A glutamate on a loop of the target, a DUF4325 domain-containing protein from the Parcubacteria group, lay where the heavy and light chains of a designed antibody Fv met. Around it were further acidic residues, exposed backbone and nonpolar patches. All structures and binding effects described here were predicted by computation, and none was measured.

The target sequence was: MGKTFIFNKERRGFYERMFRGINFLNFMIIELKKFGLTLTSRDDGREALAAFKPSLNNVSEHETIEIHFSGVNTFSPSWGDEFITPLFQIFGERLILVDMNNLSVQATINLLERIHKIKFNVA

The starting design was: VH: QVQLQQSDAELVKPGASVKISCKASGYTFTISLLHWVKQKPEQGLEWIGYIYQRRGLAKYNEKFKGKATLTADKSSSTAYMQLNSLTSEDSAVYFCKMSDHAYWGQGTTLTVSS VL: DIVMTQSQKFMSTSLGNRVSVTCKASQNVMGFFAWFQQKPGQSPKTLIYSAEKRYSGVPDRFTGSGSGTDFTLTINNVQSEDLAEYFCQQSVFMSRTFGGGTKLEIK

The two are predicted to dock like this:
Amino acid sequence: MGKTFIFNKERRGFYERMFRGINFLNFMIIELKKFGLTLTSRDDGREALAAFKPSLNNVSEHETIEIHFSGVNTFSPSWGDEFITPLFQIFGERLILVDMNNLSVQATINLLERIHKIKFNVA
Amino acid sequence: QVQLQQSDAELVKPGASVKISCKASGYTFTISLLHWVKQKPEQGLEWIGYIYQRRGLAKYNEKFKGKATLTADKSSSTAYMQLNSLTSEDSAVYFCKMSDHAYWGQGTTLTVSS
Amino acid sequence: DIVMTQSQKFMSTSLGNRVSVTCKASQNVMGFFAWFQQKPGQSPKTLIYSAEKRYSGVPDRFTGSGSGTDFTLTINNVQSEDLAEYFCQQSVFMSRTFGGGTKLEIK
């Protein structure tokens, strides 16, 4: 079965379908585990952000966006730098990182903070 | 339209505590950062901290740790700032404001006088 | 802390002129930068956020420019209602800091 092959060629469409259910009147919450439990590919991180960006058009200038790390087993600087870093450049203090108990998540976020000389807002 | 309505001016004695309120009109209270800012005449503006009601998260300027305590009540959409151990240096106008936006409260004047 | 410096505390101009208010950050603030206007007896109001974006309802004669450490608020065609103090602010780190302010007088 061509699951891996089909997924790679259609991965942006897969990510886009995952975001269609975001409620117009609700808070923007991004559960990273929906992209996978091992988040290490730079290309996957870039594609995930590209698929997600249209959903940001409905977020008010006053509203926060939450990134939830619950369930993520591995989170690499490459994936994070393609997804988290650009979101911080858009939202700044309005970007809230939640459920960062996993050690690879903590290490990656700390590294991104050091490399980019920024400080993420962690709940 | 979102509005931030603050409590009335306070005149208090040194050593006392005061609690200033900021009532939000609108649904953005729980999903927005609400900041507190101090303004003294001729000394400009100082950021005190913020509260993010959805997560119960409060963050403080290091200068105001121990001086200020930020809380909120979801049911009334009201944020509170308590200032402790008041001195004349605490006499100022205190504003609440939404993050990076035009929604500033009207200000609460605090006068600490013996 | 990031120090925000507005080197001119006072500026004077005439109606219809163009003025520029400057603000310098002690380190890169990456466009997490805002301008506020405070008229006498009033609370501050946001003019510009994200260094260059006008807040809703702000006249287009107000423009923000700059990036990194050097930022400018330009007021074209100055009007009498522009009599105010103008503050810059950075918000890149959890320590938000303000400039000392620039008072604009109109002659």

Binder residues carry the prefix H: or L: for the heavy or light chain, target residues carry none, and numbering is sequential along each chain. The central glutamate was Glu93. The starting design served as the initial running best.

The first trial changed H:leucine 57 to phenylalanine in CDR-H2 and L:tyrosine 49 to phenylalanine in the framework, and predicted binding was essentially unchanged. The leucine had only grazed Asn121 and Val122, whereas the larger ring rested on Ile96 and Ala123. L:Phe49 still touched Glu61 but lacked the hydroxyl that had hydrogen-bonded to it. Gain and loss may have cancelled, or both may have been minor.

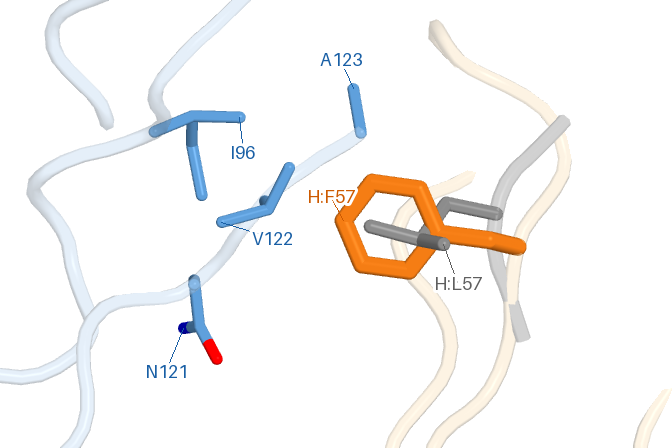
H:Leucine 57 to phenylalanine near Ile96, Asn121, Val122 and Ala123, with the old side chain gray, the new one orange and target residues blue. Only one of the repeated predictions is pictured each time, with dashes for its possible hydrogen bonds; some don't hold up in repeat predictions, and the text doesn't count them.

Mutating H:aspartate 100 to serine in CDR-H3 and L:phenylalanine 93 to leucine in CDR-L3 also left the modelled interaction about as strong. Serine removed a negative charge near Glu93 and hydrogen-bonded to the Glu61 backbone. The leucine, however, kept none of the ring's packing against Lys117, Ile118 and Lys119, which may have offset any benefit.

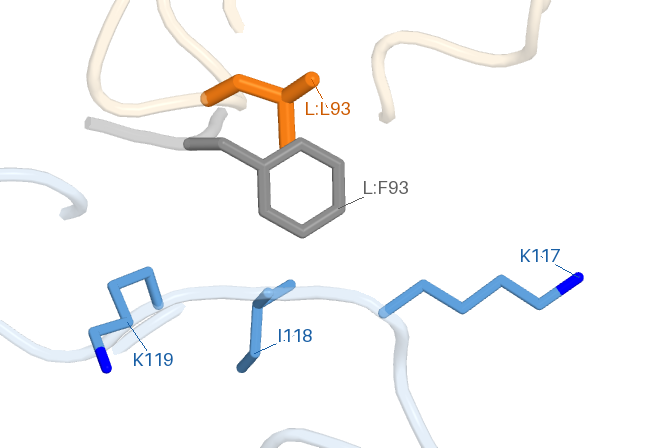
L:Phenylalanine 93 to leucine beside Lys117, Ile118 and Lys119.

The third trial paired H:isoleucine 31 to leucine in CDR-H1 with H:leucine 57 to phenylalanine, and performed on a par with the running best in silico. Like its isomer, H:Leu31 lay against Phe27 and Glu63 and bonded to Thr64 through its backbone. H:Phe57 again reached Ile96 and Ala123 without evident reward.

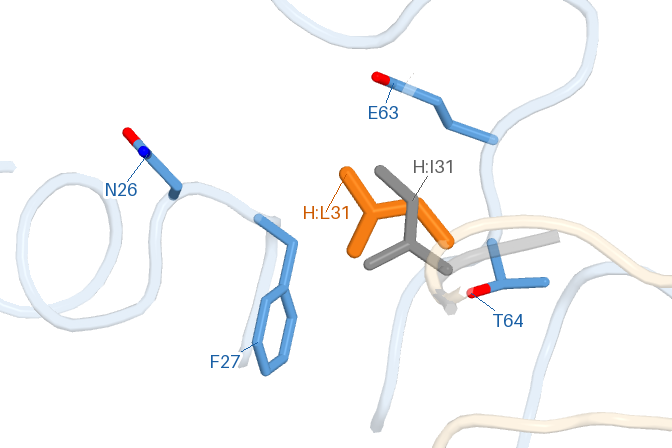
H:Isoleucine 31 to leucine among Asn26, Phe27, Glu63 and Thr64.

With H:tyrosine 52 to aspartate and H:arginine 55 to lysine, both in CDR-H2, the design was predicted to bind far worse. The tyrosine had hydrogen-bonded to Thr64 and Glu66 while covering Ile96, and the arginine had formed a salt bridge with Glu66 and a hydrogen bond with His68. The variant could not be placed reliably on the target. Plausibly, aspartate was repelled by Glu66, while lysine kept the charge but not the bonding geometry of arginine.

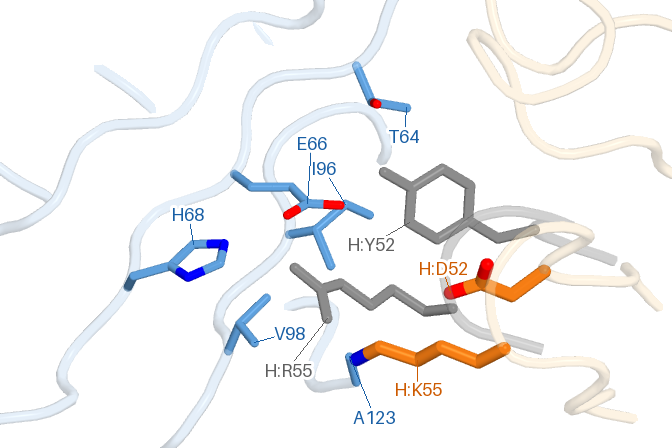
H:Tyrosine 52 to aspartate and H:arginine 55 to lysine, laid onto the earlier design's pose near Thr64, Glu66, His68 and Ile96.

The fifth trial changed H:isoleucine 31 to histidine and H:serine 32 to histidine in CDR-H1, and it outperformed the running best in silico. H:His31 preserved the packing and backbone bonds of isoleucine and added a hydrogen bond to Glu63, though not every later model showed it. H:His32 exchanged the serine's bond to the His62 backbone for broader contact with His62 and Glu63. Rings that can both pack and hydrogen-bond seemed to suit this polar loop, and the pair was carried forward.

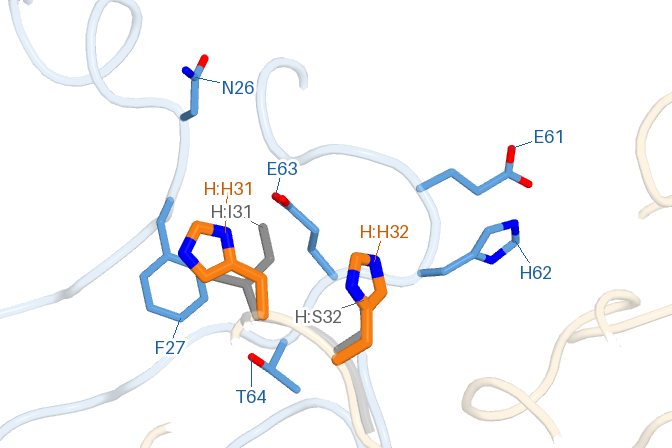
H:Isoleucine 31 to histidine and H:serine 32 to histidine along His62, Glu63 and Thr64.

Predicted binding was weaker after H:arginine 55 to asparagine and L:phenylalanine 93 to lysine. Short and neutral, the asparagine lost the links to Glu66 and His68 and touched only Ala123. The lysine retained Ile118 but not Lys117, whose charge it shared. A backbone bond between H:His31 and Thr64 also disappeared, so several losses could have contributed.

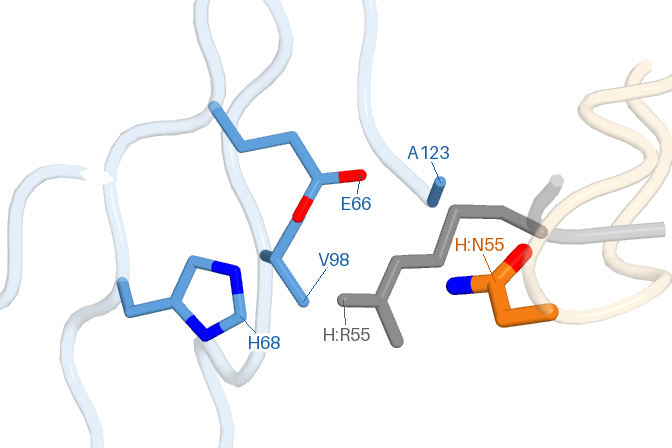
H:Arginine 55 to asparagine near Glu66, His68, Val98 and Ala123.

The seventh trial, H:histidine 32 to aspartate with H:tyrosine 52 to aspartate, underperformed by a wide margin in silico. No dependable model of the complex emerged. Rings that had lain against His62 and Glu63, and against Thr64 and Ile96, had given way to short acids facing an already acidic surface, making repulsion and lost packing likely causes.

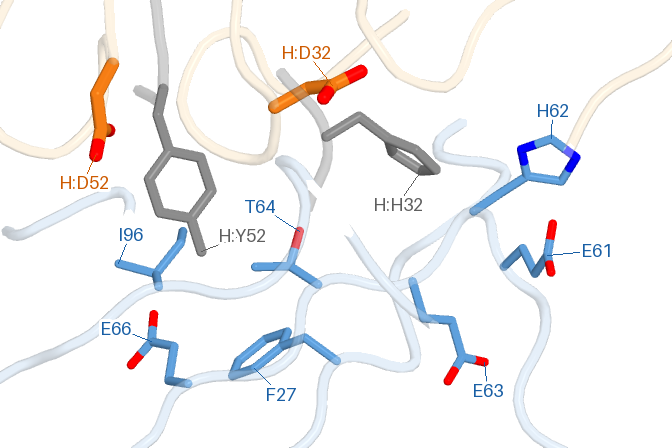
H:Histidine 32 to aspartate and H:tyrosine 52 to aspartate near His62, Glu63, Thr64 and Glu66.

When L:phenylalanine 93 to glutamine was combined with L:arginine 96 to tyrosine in CDR-L3, the modelled interaction got stronger. The glutamine hydrogen-bonded to the Lys117 backbone, as neither leucine nor lysine had, and leaned on Lys119. The tyrosine gave up the salt bridge to Glu93 but still packed there and bonded to Asn121. L:Gln27 and H:Lys59 also gained bonds to the target backbone. Together these polar contacts apparently outweighed the lost ion pair, and both mutations entered the running best.

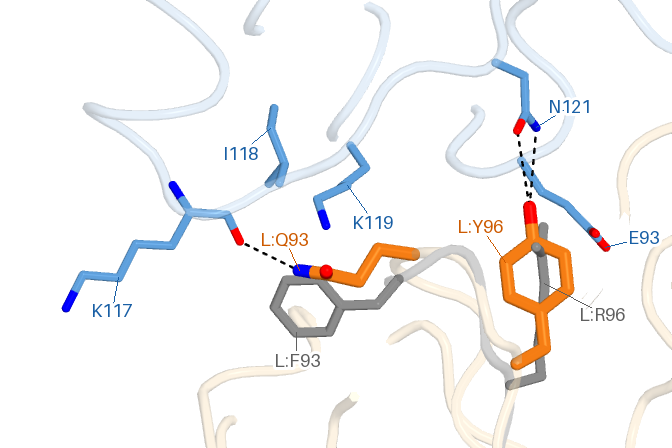
L:Phenylalanine 93 to glutamine and L:arginine 96 to tyrosine with Glu93, Lys117, Lys119 and Asn121.

The ninth trial introduced H:histidine 31 to methionine and, in CDR-L3, L:serine 91 to arginine, and was predicted to bind worse. Methionine kept the histidine's contacts and extended to Asn26, while arginine formed a salt bridge with Glu93, which serine had scarcely reached. These gains did not explain the decline, although L:Gln93 did lose its bond to Lys117, perhaps because the bulky arginine disturbed their shared loop.

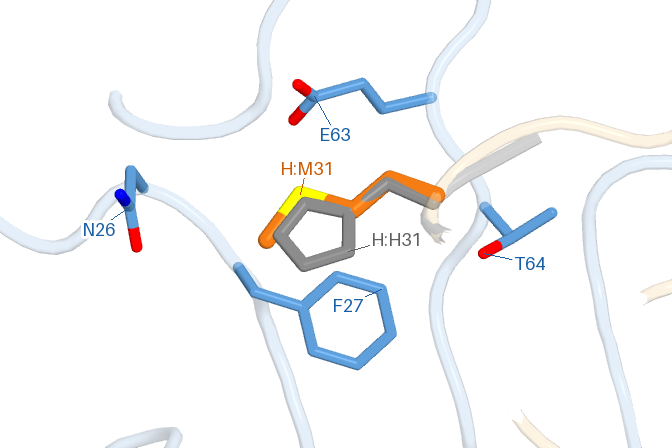
H:Histidine 31 to methionine beside Asn26, Phe27, Glu63 and Thr64.

A design carrying H:arginine 55 to leucine and, in CDR-L3, L:valine 92 to threonine underperformed the running best in silico. Leucine touched Glu66 but could not pair with its charge, while threonine sat against Phe88 as valine had. Hydrogen bonds from H:Tyr50 to Asn121 and from L:Gln27 to Lys117 also vanished. The result was consistent with a preference for arginine opposite Glu66.

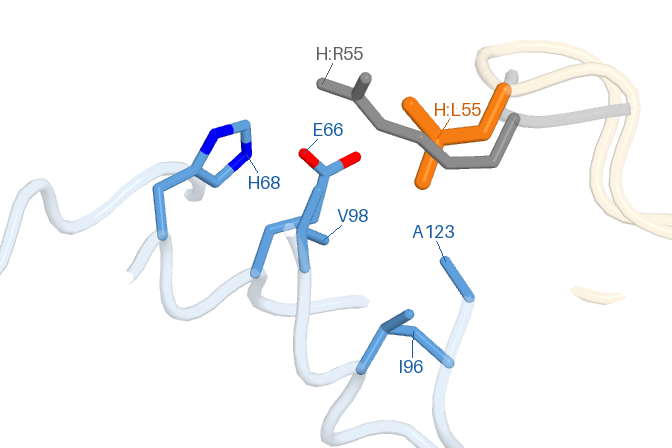
H:Arginine 55 to leucine near Glu66, His68 and Ala123.

In the eleventh trial, L:phenylalanine 32 to glutamine in CDR-L1 and L:methionine 94 to histidine in CDR-L3 made predicted binding stronger. The phenylalanine had rested on the stretch from Gln89 to Gly92, at the end of a helix. Glutamine instead hydrogen-bonded to the backbone of Phe88 and Gln89, fitting chemistry for a helix end, where carbonyls often lack partners. Histidine bonded to Asn121, which methionine had only brushed, and packed against Lys119. Their separate shares were unresolved, and both were carried forward.

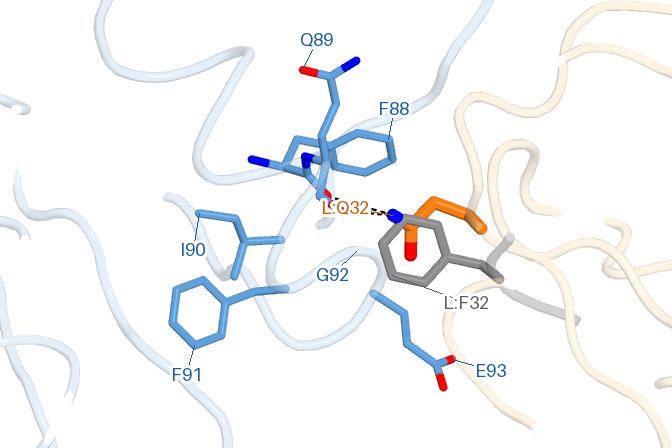
L:Phenylalanine 32 to glutamine against Phe88, Gln89 and Gly92.

The modelled interaction got weaker with H:leucine 34 to methionine in CDR-H1 and H:tyrosine 52 to phenylalanine. Neither residue at H:34 made lasting contact with the target. H:Phe52 still covered Thr64 and Ile96 but no longer hydrogen-bonded to Thr64 or Glu66. The missing hydroxyl was the likelier cause, although an indirect effect of the methionine remained possible.

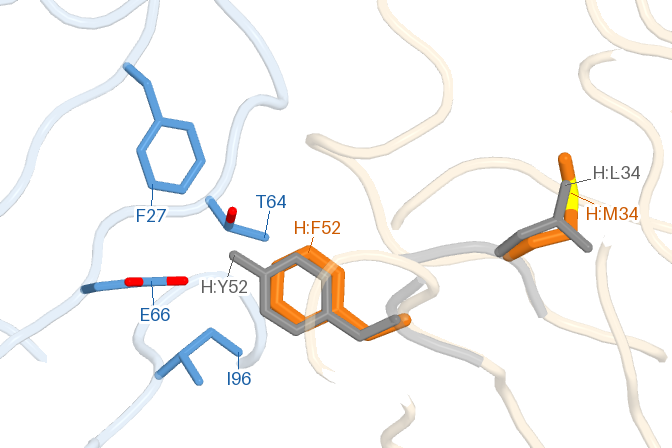
H:Tyrosine 52 to phenylalanine and H:leucine 34 to methionine, shown with Phe27, Thr64, Glu66 and Ile96.

The thirteenth trial, H:threonine 28 to serine in CDR-H1 with H:leucine 57 to arginine, was predicted to bind about equally well and was not adopted. Either small hydroxyl residue only skimmed Glu63. The arginine kept contact with Ala123, lost Val122 and found no charged partner. Having also accepted phenylalanine, H:57 appeared to be a tolerant position.

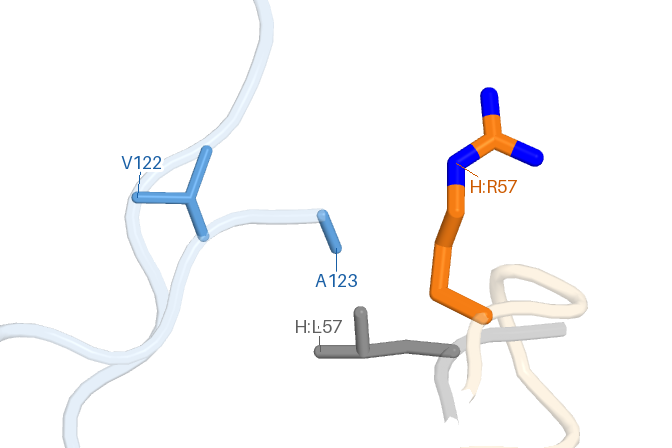
H:Leucine 57 to arginine next to Val122 and Ala123.

Changing H:aspartate 100 to glycine and, in CDR-L1, L:methionine 30 to glutamine made no clear difference to predicted binding. The aspartate had been close to the like-charged Glu93 but salt-bridged to Arg94; glycine shed both and bonded to Glu93 through its backbone. Glutamine traded packing on Gln89 and His116 for a bond to the His116 backbone, while retaining Ile118. These seemed to be even exchanges, and neither was kept.

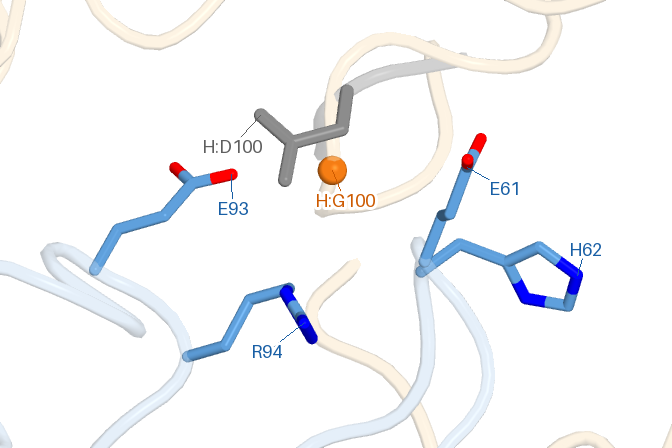
H:Aspartate 100 to glycine among Glu61, His62, Glu93 and Arg94.

The fifteenth trial joined H:tyrosine 52 to phenylalanine with H:serine 99 to threonine in CDR-H3, and predicted binding was weaker. The bonds to Thr64 and Glu66 were again missing, and threonine packed against Glu93 and Arg94 without the serine's hydrogen bond to Glu93. A repeated decline with a different companion mutation strengthened the case for the tyrosine hydroxyl.

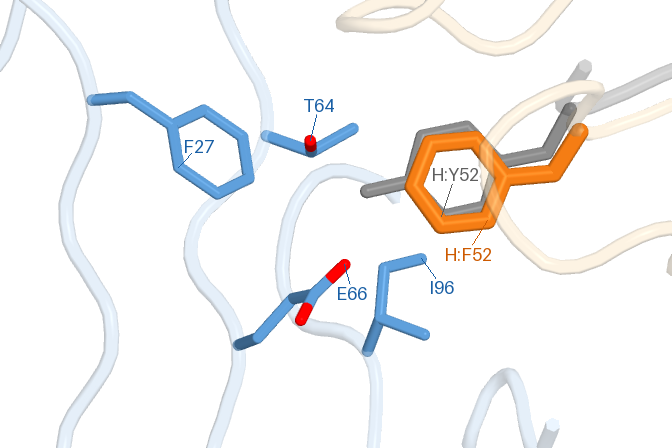
H:Tyrosine 52 to phenylalanine facing Thr64, Glu66 and Ile96.

The overall best design came from the eleventh trial and was predicted to bind far better than the start, with a confidently modelled interface. It differed by H:His31, H:His32, L:Gln32, L:Gln93, L:His94 and L:Tyr96.

Its sequence was: VH: QVQLQQSDAELVKPGASVKISCKASGYTFTHHLLHWVKQKPEQGLEWIGYIYQRRGLAKYNEKFKGKATLTADKSSSTAYMQLNSLTSEDSAVYFCKMSDHAYWGQGTTLTVSS VL: DIVMTQSQKFMSTSLGNRVSVTCKASQNVMGQFAWFQQKPGQSPKTLIYSAEKRYSGVPDRFTGSGSGTDFTLTINNVQSEDLAEYFCQQSVQHSYTFGGGTKLEIK

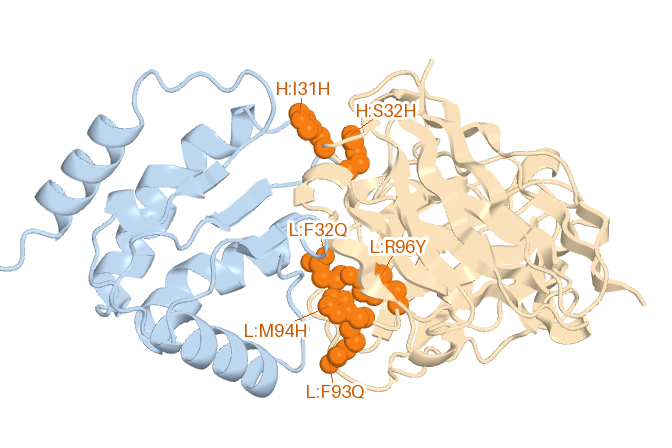
The whole final complex, with the target pale blue, the binder pale orange and side chains that differ from the start as orange spheres.

Taken together, the predictions favored side chains that could pack and hydrogen-bond at once, although every mutation was tested as part of a pair. Around Thr64 and Glu66 they favored tyrosine at H:52 and arginine at H:55, with H:Arg54 also pairing with Glu66. Histidines at H:31 and H:32 suited the loop at His62 and Glu63. On the light chain, the preference was for glutamines at L:32 and L:93 to meet exposed backbone at Phe88, Gln89 and Lys117, histidine at L:94 to reach Asn121, and tyrosine at L:96. Glu93 was well served by that tyrosine's packing and by hydrogen bonds from H:His35 and H:Ser99, with no evident need for a salt bridge. H:57 and H:100 left room for variation. The predictions weighed against removing the hydroxyl at H:52, against replacing the arginine at H:55, and most heavily against designs that brought aspartate to the acidic surface around Glu63 and Glu66.